A nanobody against ferrous iron transport protein A

A proline in a surface loop of ferrous iron transport protein A, from Cyanobacteriota, marks the site considered here. Its ring offers a rigid nonpolar surface, and the glycine after it, having no side chain, leaves the backbone open to approach. The binder is a nanobody of 124 residues, and numbering is sequential along each chain rather than by an antibody scheme.

Target sequence: MMFTQTFTIESSALNLMKEKEKGVITQFRKSDETLLRKLIAIGIMPGLSITLEQKIPSYVVKVEGTRIALDRSIAKAIYVRKTK

Starting design: EVQLVESGGGVVQPGRSLRLSCAASGFTLSSYIMHWVRQAPGKGLEWIGNILPDGETFYNPSLKSLVTISRDDSTNTLYLQMNSLRAEDTAIYYCARRRRGGGYPSLRALLDYWGKGTLVTVSS

Predicted complex (target, then binder):
């Protein structure tokens, strides 16, 4: 019996990552045009490299070399496939 | 000289499919993240999707089921397959290369070389 199989580290929301972890942004939690437009406007989109630099007191990520501050609700909406 | 030339646009009826091509010269497509973007009349740029050097693709969630990006490394050509076309898909379609280096605050700034675009008009 064969079903769809996943062979890579699955994506998880950014807020579940540990500081200093890296990955590739794979998708956003909702297909919300407002959210997508907001994320693109600040330089966040699927396919880009991201590092979680800080969670407290606020989320700070590095996306393709640029540091970006995120609120928690945005961090929950960004899915990342971790790389090592 | 880096060049990107889109082709395959035209007038199509709603519900039809269309495949756009982007011929690249002056660089190897598989060495860069490549993007498709579009601009409808009077609107800002809309990101369609990208393809990474290893061939993995990512899409704008609102378009994911309607579009497919592929690449033919032997001809250095990027493709955009669009299905179930609607009037709101009328736009100039561009292929563009991801700038190397740090991130930027906008889609326009993220991309360093663009084609001239190909017009797709979806009209009954």
């Amino acid at each position: 019996m064969m079903f769809t199989q996943t062979f890579t580290i699955e994506s998880s929301a950014l807020n579940l990552m540990k500081e200093k972890e890296k990955g590739v942004i794979t998708q956003f939690r909702k297909s919300d045009e407002t959210l997508l437009r907001k994320l693109i406007a600040i330089g966040i989109m699927p396919g880009l490299s991201i590092t979680l630099e800080q969670k407290i007191p606020s989320y700070v990520v590095k996306v393709e070399g640029t540091r970006i501050a995120l609120d928690r609700s945005i961090a929950k909406a960004i899915y990342v496939r971790k790389t090592k | 000289e880096v060049q990107l030339v889109e082709s395959g646009g035209g007038v199509v009826q709603p519900g039809r499919s269309l495949r756009l091509s982007c011929a690249a010269s002056g660089f190897t497509l598989s060495s860069y993240i490549m993007h498709w973007v579009r601009q409808a009349p009077g609107k800002g740029l809309e990101w369609i999707g990208n393809i990474l050097p290893d061939g993995e693709t990512f899409y704008n969630p609102s378009l994911k089921s309607l579009v497919t990006i592929s690449r033919d490394d032997s001809t250095n050509t990027l493709y955009l397959q669009m299905n179930s076309l609607r009037a709101e898909d009328t736009a100039i379609y561009y292929c563009a290369r991801r700038r190397r280096g740090g991130g930027y605050p906008s889609l326009r700034a993220l991309l360093d070389y663009w084609g001239k675009g190909t017009l797709v008009t979806v009209s009954s």

All structures and outcomes described here are computed predictions, and none comes from an experiment.

In the starting design, the binder's Trp47, Asn50 and Phe58 gather around that proline, Pro46 of the target. Binder Glu56 forms a salt bridge with target Arg81, while CDR3, the binder's long third binding loop, reaches the target's Ile40, Met45, Glu64 and Thr66. Each variant is made from the running best and compared with it.

If the binder undergoes Phe58Tyr, its complex with the target is predicted to form less readily. In CDR2, Phe58 rests against the target's Thr26, Pro46 and Gly47. Tyrosine adds only a hydroxyl, but the variant cannot be placed reliably on the target, so its contacts offer no explanation.

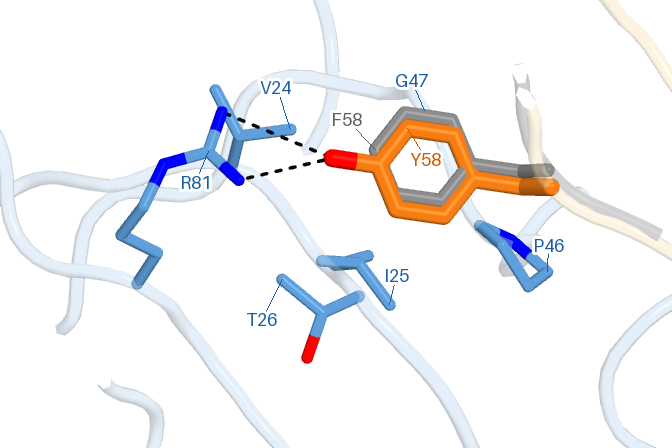
Phe58Tyr beside target Thr26, Pro46 and Gly47, with the old side chain gray, the new one orange and the target's residues blue. Dashes in these pictures mark polar contacts in a single prediction; a bond that most other predictions lack is treated as absent in the text.

Swapping in Asn50Leu is expected to leave the nanobody about as good a binder as before. This CDR2 position gives up a hydrogen bond to the backbone of target Pro46 and lies against Gly47 instead, while binder Ser62 gains a hydrogen bond to target Glu33. The gains may simply offset the loss, and Asn50 stays.

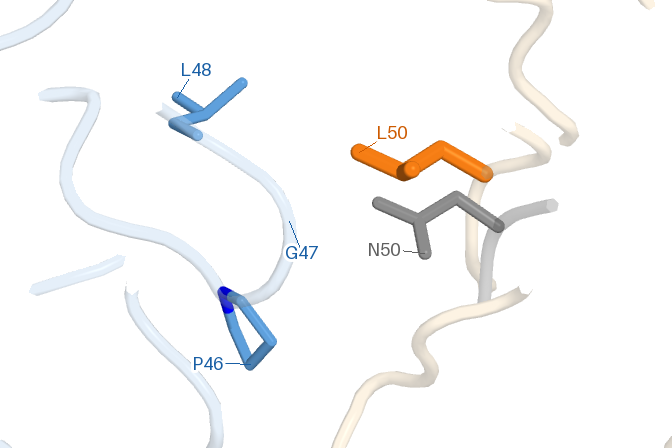
Asn50Leu with target Pro46, Gly47 and Leu48.

The Ile33Lys variant is predicted to bind more strongly than the running best. Isoleucine in CDR1 only grazes target Gly47, whereas lysine hydrogen-bonds to the Gly47 backbone and to Ser49 and forms a salt bridge with Glu64. Binder Leu107 also gains a backbone-to-backbone hydrogen bond with target Ala41. A long side chain ending in a positive charge appears well suited to this oxygen-rich patch, and Ile33Lys is carried forward.

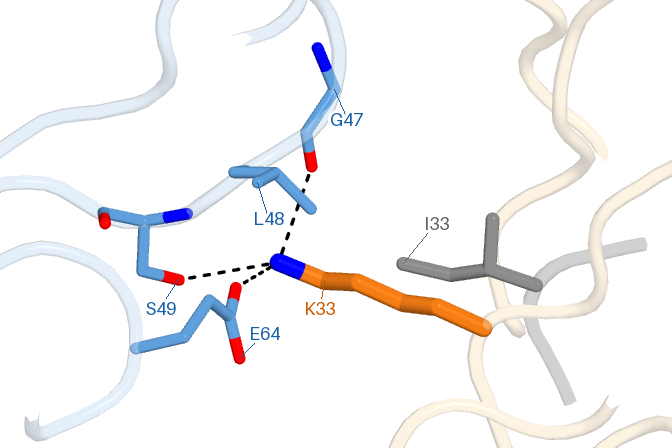
Ile33Lys with target Gly47, Ser49 and Glu64.

With Gly103Gln, the complex is predicted to form more readily. The backbone of this CDR3 glycine hydrogen-bonds to target Thr66, which the glutamine merely brushes, and binder Leu107 loses its contact with target Met45. These changes do not explain the gain, although replacing glycine may restrain a flexible loop. The substitution joins the running best.

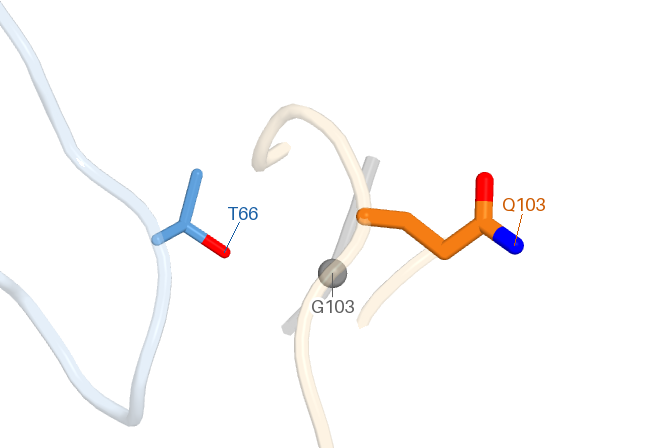
Gly103Gln beside target Thr66.

Introducing Phe58Tyr on this new background is expected to leave a far weaker binder. Phenylalanine now touches the target's Val24 as well as Thr26, Pro46 and Gly47. Tyrosine gains a hydrogen bond to target Arg81 but loses Val24, which suggests that the new bond does not repay the cost of fitting a hydroxyl into a largely nonpolar contact.

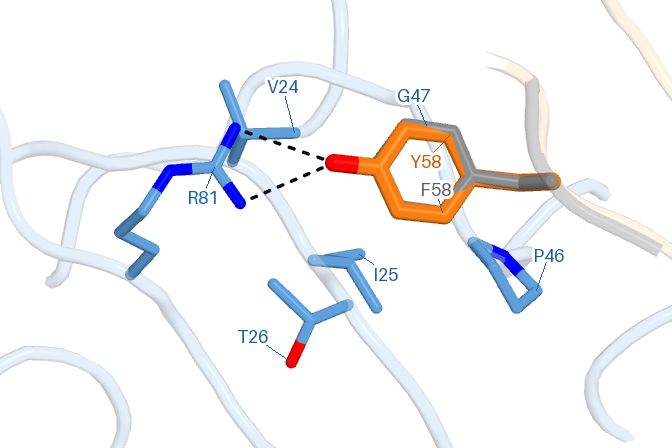
Phe58Tyr with target Val24, Thr26, Pro46 and Arg81.

The Gly102Pro variant is computed to bind about as strongly as the running best. Glycine in CDR3 skims the target's Gly65 and Thr66, and proline settles against Gly65. The loop seems to tolerate the rigid ring without profiting from it, and Gly102 is retained.

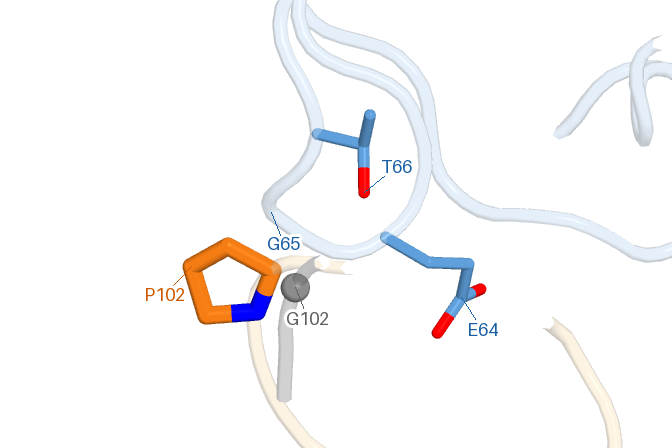
Gly102Pro with target Glu64, Gly65 and Thr66.

If the binder undergoes Ser106Leu, the complex is predicted to form far less readily. Ser106 in CDR3 lies lightly against the target's Ala41, Ile42 and Gly43, where a helix ends. Leucine keeps only a faint contact with Ala41. Such small contact changes hardly account for the penalty, but the loop may need a small or polar residue here.

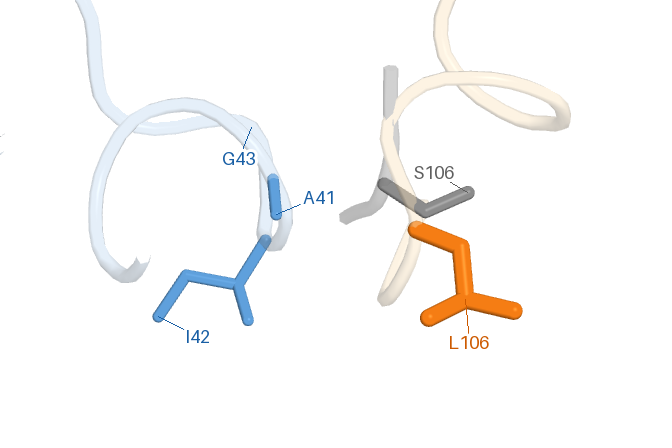
Ser106Leu with target Ala41, Ile42 and Gly43.

Swapping in Leu107Ile is expected to weaken binding. Isoleucine leans on target Ile40, but the backbone hydrogen bond between this CDR3 position and target Ala41 disappears. Because isoleucine branches closer to the main chain than leucine does, it may disfavor the conformation that bond requires.

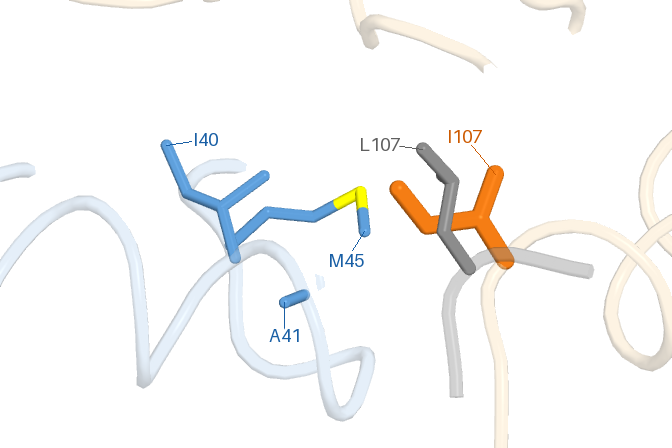
Leu107Ile with target Ile40, Ala41 and Met45.

The Leu52Phe variant is predicted to bind far more weakly than the running best. Leu52 in CDR2 sits against target Gly47, and with phenylalanine no dependable arrangement of the complex emerges. One plausible reading is that a rigid aromatic ring has too little room so near the target's backbone.

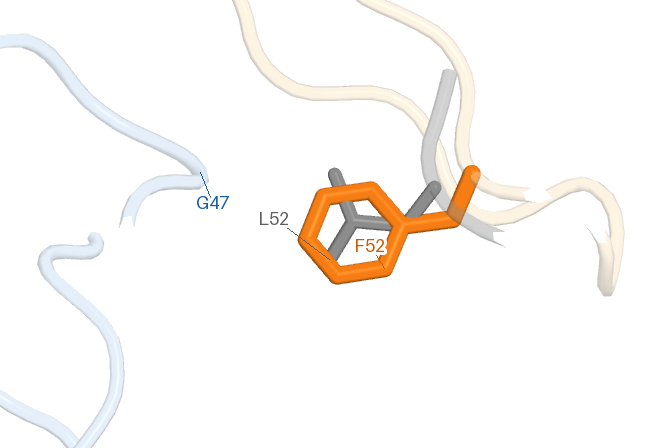
Leu52Phe beside target Gly47.

With Phe58Leu, the complex is expected to form far less readily. The phenyl ring spans the target's Val24, Thr26, Pro46 and Gly47, while the position of the leucine variant on the target is uncertain. Leucine is also hydrophobic, so the ring's reach and flat shape probably matter.

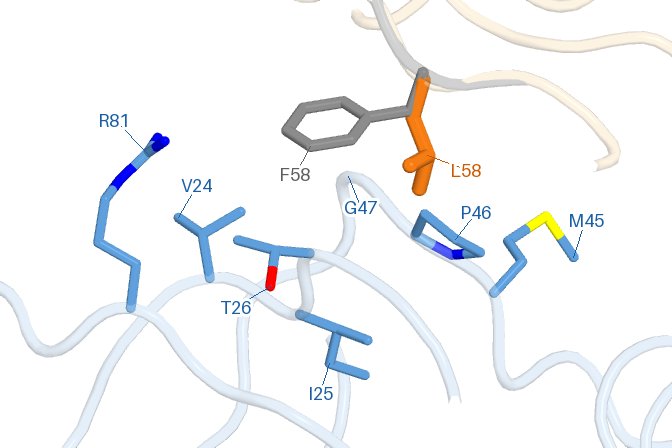
Phe58Leu laid onto the earlier design's pose, with target Val24, Thr26, Pro46 and Gly47.

Swapping in Arg98Gln is predicted to make the nanobody a stronger binder. Arginine in CDR3 lies against target Glu64 and forms a salt bridge with it, whereas glutamine offers a neutral hydrogen bond. The backbone of binder Tyr104 gains a hydrogen bond to target Thr66, and binder Leu107 regains its contact with target Met45. With the binder's Lys33 available to pair with Glu64, a second positive charge may be unnecessary, and a shorter side chain may let the loop settle. Arg98Gln is carried forward.

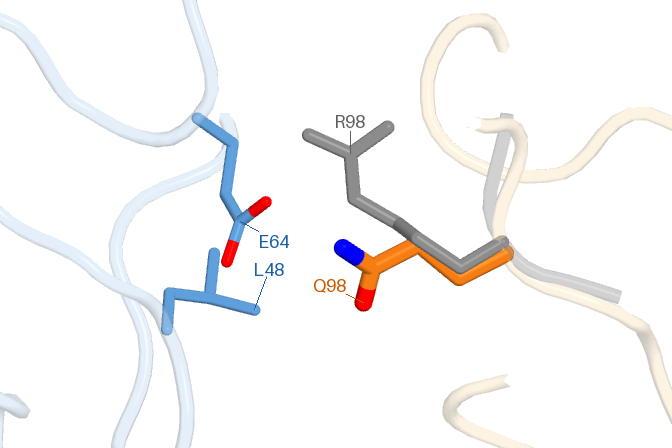
Arg98Gln with target Leu48 and Glu64.

Evaluated again with Gln98 in place, Phe58Leu gives far weaker predicted binding than the running best. Phenylalanine still covers the same target patch, and the leucine variant again has no trustworthy placement. The change in CDR3 apparently does not relieve the dependence on this ring.

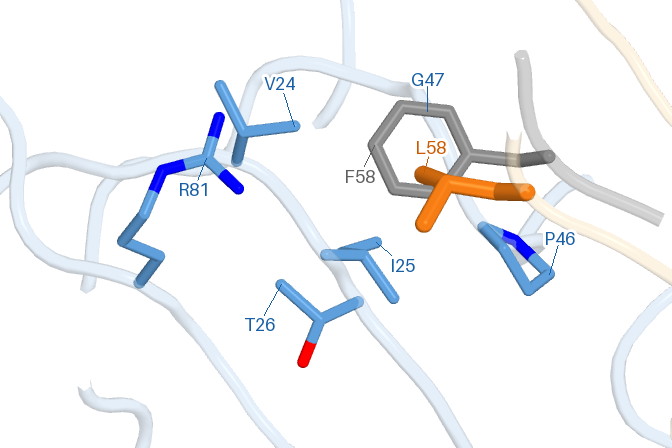
Phe58Leu with target Val24, Thr26, Pro46 and Gly47.

If the binder undergoes Tyr104Ile, the complex is predicted to form about as readily. Either residue at this CDR3 position rests on target Glu64 and hydrogen-bonds through its backbone to Thr66. Neither interaction seems to need the aromatic ring or its hydroxyl. The running best keeps Tyr104.

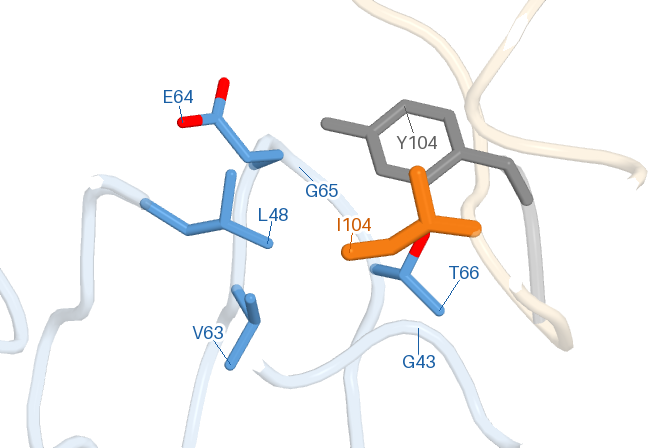
Tyr104Ile with target Glu64, Gly65 and Thr66.

Introducing Leu52Gly is expected to leave a weaker binder. Without a side chain, the position loses its hold on target Gly47 and makes no lasting contact. Binder Lys33 also loses its salt bridge with target Glu64 and comes to lie against Leu48. Leucine may therefore both cover the target's backbone and help orient the lysine.

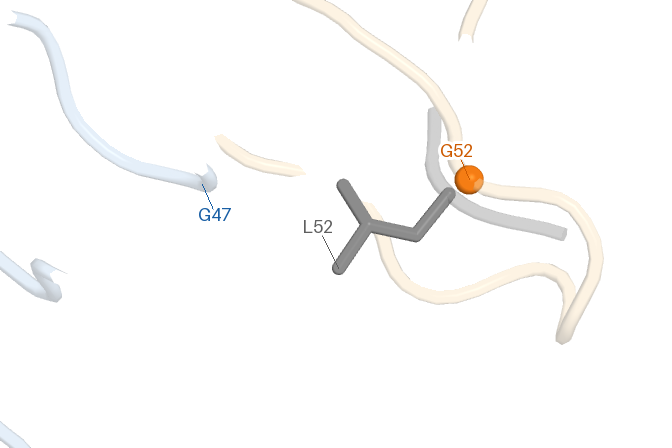
Leu52Gly beside target Gly47.

The Phe58Trp variant is computed to bind more weakly than the running best. Tryptophan preserves the contacts with the target's Thr26, Pro46 and Gly47 but, like tyrosine, loses Val24. Aromatic character alone seems insufficient, and the larger ring probably fits the patch less closely.

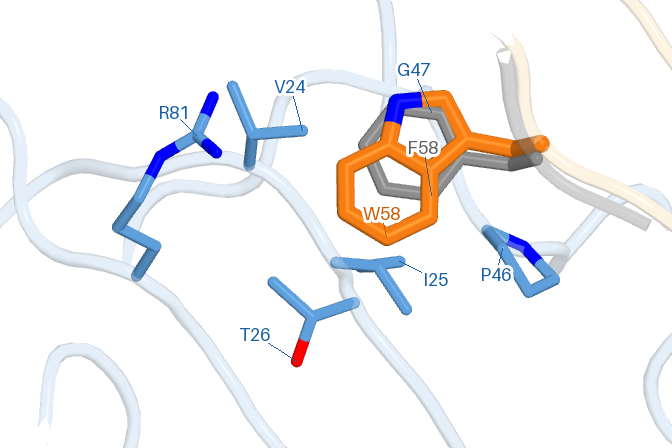
Phe58Trp with target Val24, Thr26, Pro46 and Gly47.

With Phe58Gly, the complex is predicted to form far less readily. Glycine removes the whole ring that bridges the target's Val24 and Thr26 to its proline loop. No reliable structure results, but the outcome is consistent with the loss of a central nonpolar anchor.

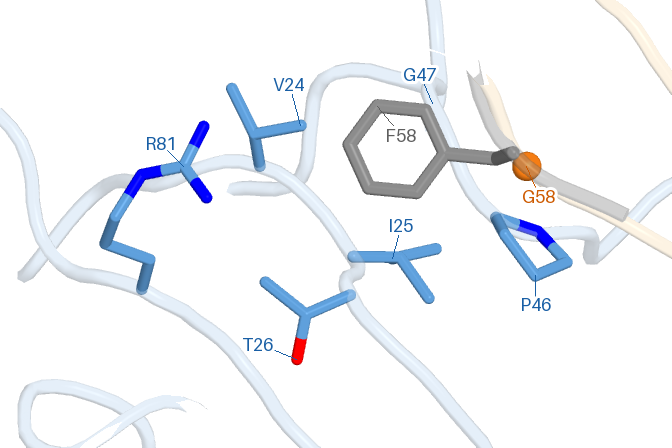
Phe58Gly with target Val24, Thr26, Pro46 and Gly47.

Swapping in Asn50Asp is expected to weaken binding. The hydrogen bond to the backbone of target Pro46 gives way to glancing contacts with Pro46, Gly47 and Leu48, although binder Tyr104 gains a hydrogen bond to the backbone of target Val63. Leucine lost the same Pro46 bond without penalty on an earlier background, so the likelier cost is a negative charge close to backbone carbonyl oxygens.

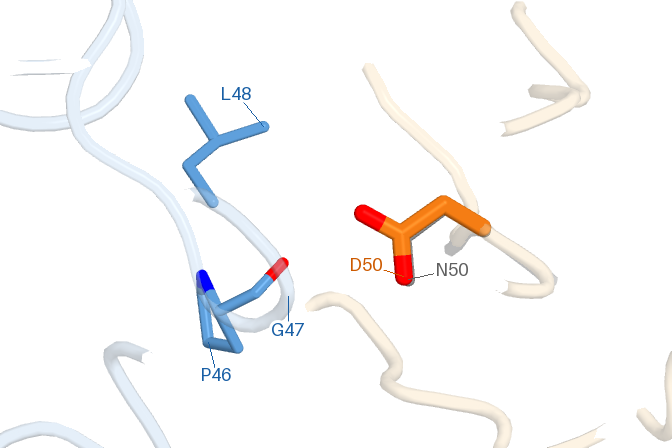
Asn50Asp with target Pro46, Gly47 and Leu48.

The Ser106Ile variant is predicted to bind far more weakly than the running best. Isoleucine brushes the target's Ala41, Ile42 and Gly43 much as serine does, but its neighbor Leu107 loses the backbone hydrogen bond with target Ala41. Together with the leucine result, this suggests that nonpolar bulk here disturbs how CDR3 meets the helix end.

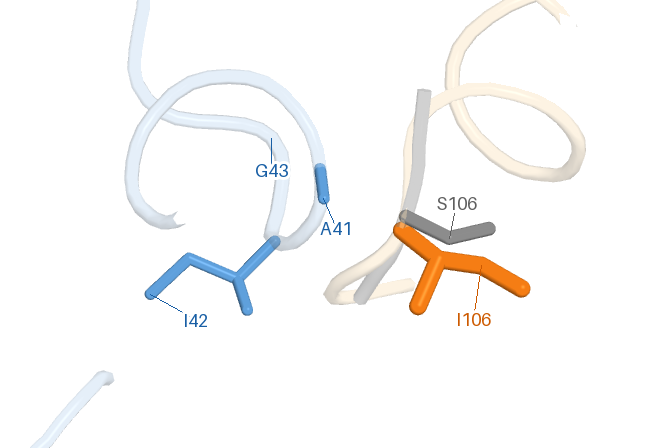
Ser106Ile with target Ala41, Ile42 and Gly43.

If the binder undergoes Lys33Gln, the complex is expected to form far less readily. Glutamine keeps the hydrogen bond to the backbone of target Gly47 but cannot form the salt bridge with Glu64. The bond between binder Leu107 and target Ala41 is lost as well. Since both isoleucine and glutamine fare worse than lysine, the positive charge is probably what counts.

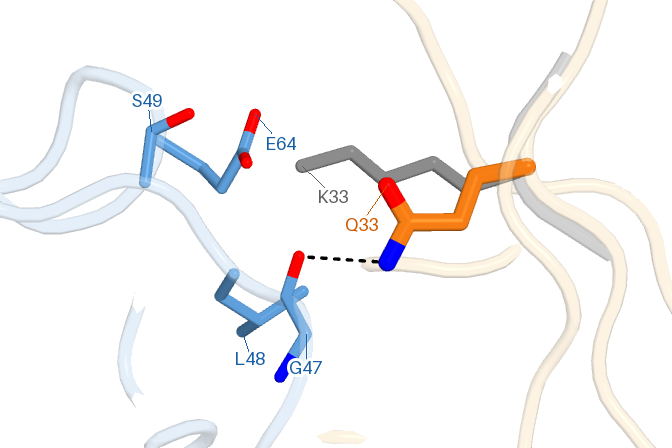
Lys33Gln with target Gly47, Ser49 and Glu64.

The best design of the series carries Ile33Lys+Arg98Gln+Gly103Gln. It is predicted to bind far better than the starting design, and its interface is modelled with confidence.

Final design: EVQLVESGGGVVQPGRSLRLSCAASGFTLSSYKMHWVRQAPGKGLEWIGNILPDGETFYNPSLKSLVTISRDDSTNTLYLQMNSLRAEDTAIYYCARQRRGGQYPSLRALLDYWGKGTLVTVSS

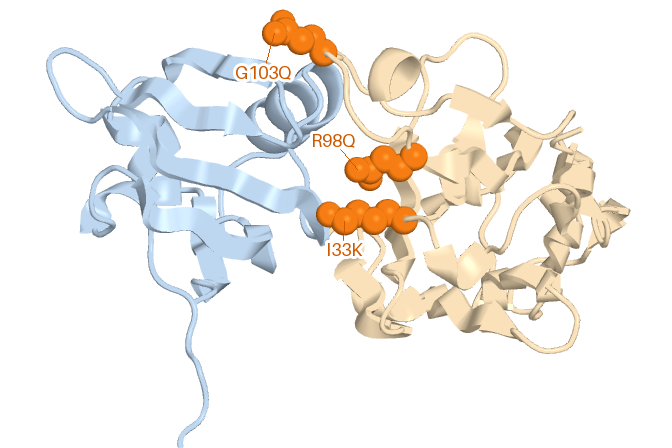
The whole final complex, with the target pale blue, the binder pale orange and the side chains that differ from the start as orange spheres.

The predictions favor a binder that surrounds the target's Met45, Pro46 and Gly47 with closely fitted nonpolar side chains. Binder position 58 prefers phenylalanine to tyrosine, tryptophan, leucine and glycine, and position 52 prefers leucine to both a larger ring and no side chain. The binder's Trp47, Pro61 and Leu110 extend the nonpolar contact and its Glu56 pairs with target Arg81, though no variant tests these positions.

At target Glu64, the favored arrangement is a lysine at binder position 33 with a neutral glutamine at 98. Elsewhere in CDR3, the predictions favor a small serine at 106, leucine at 107 with its backbone bonded to target Ala41, and glutamine over glycine at 103, while positions 102 and 104 tolerate the replacements tried. They argue against nonpolar bulk at 106, a negative charge at 50, loss of the positive charge at 33, and trading the fit of Phe58 for an extra hydrogen bond.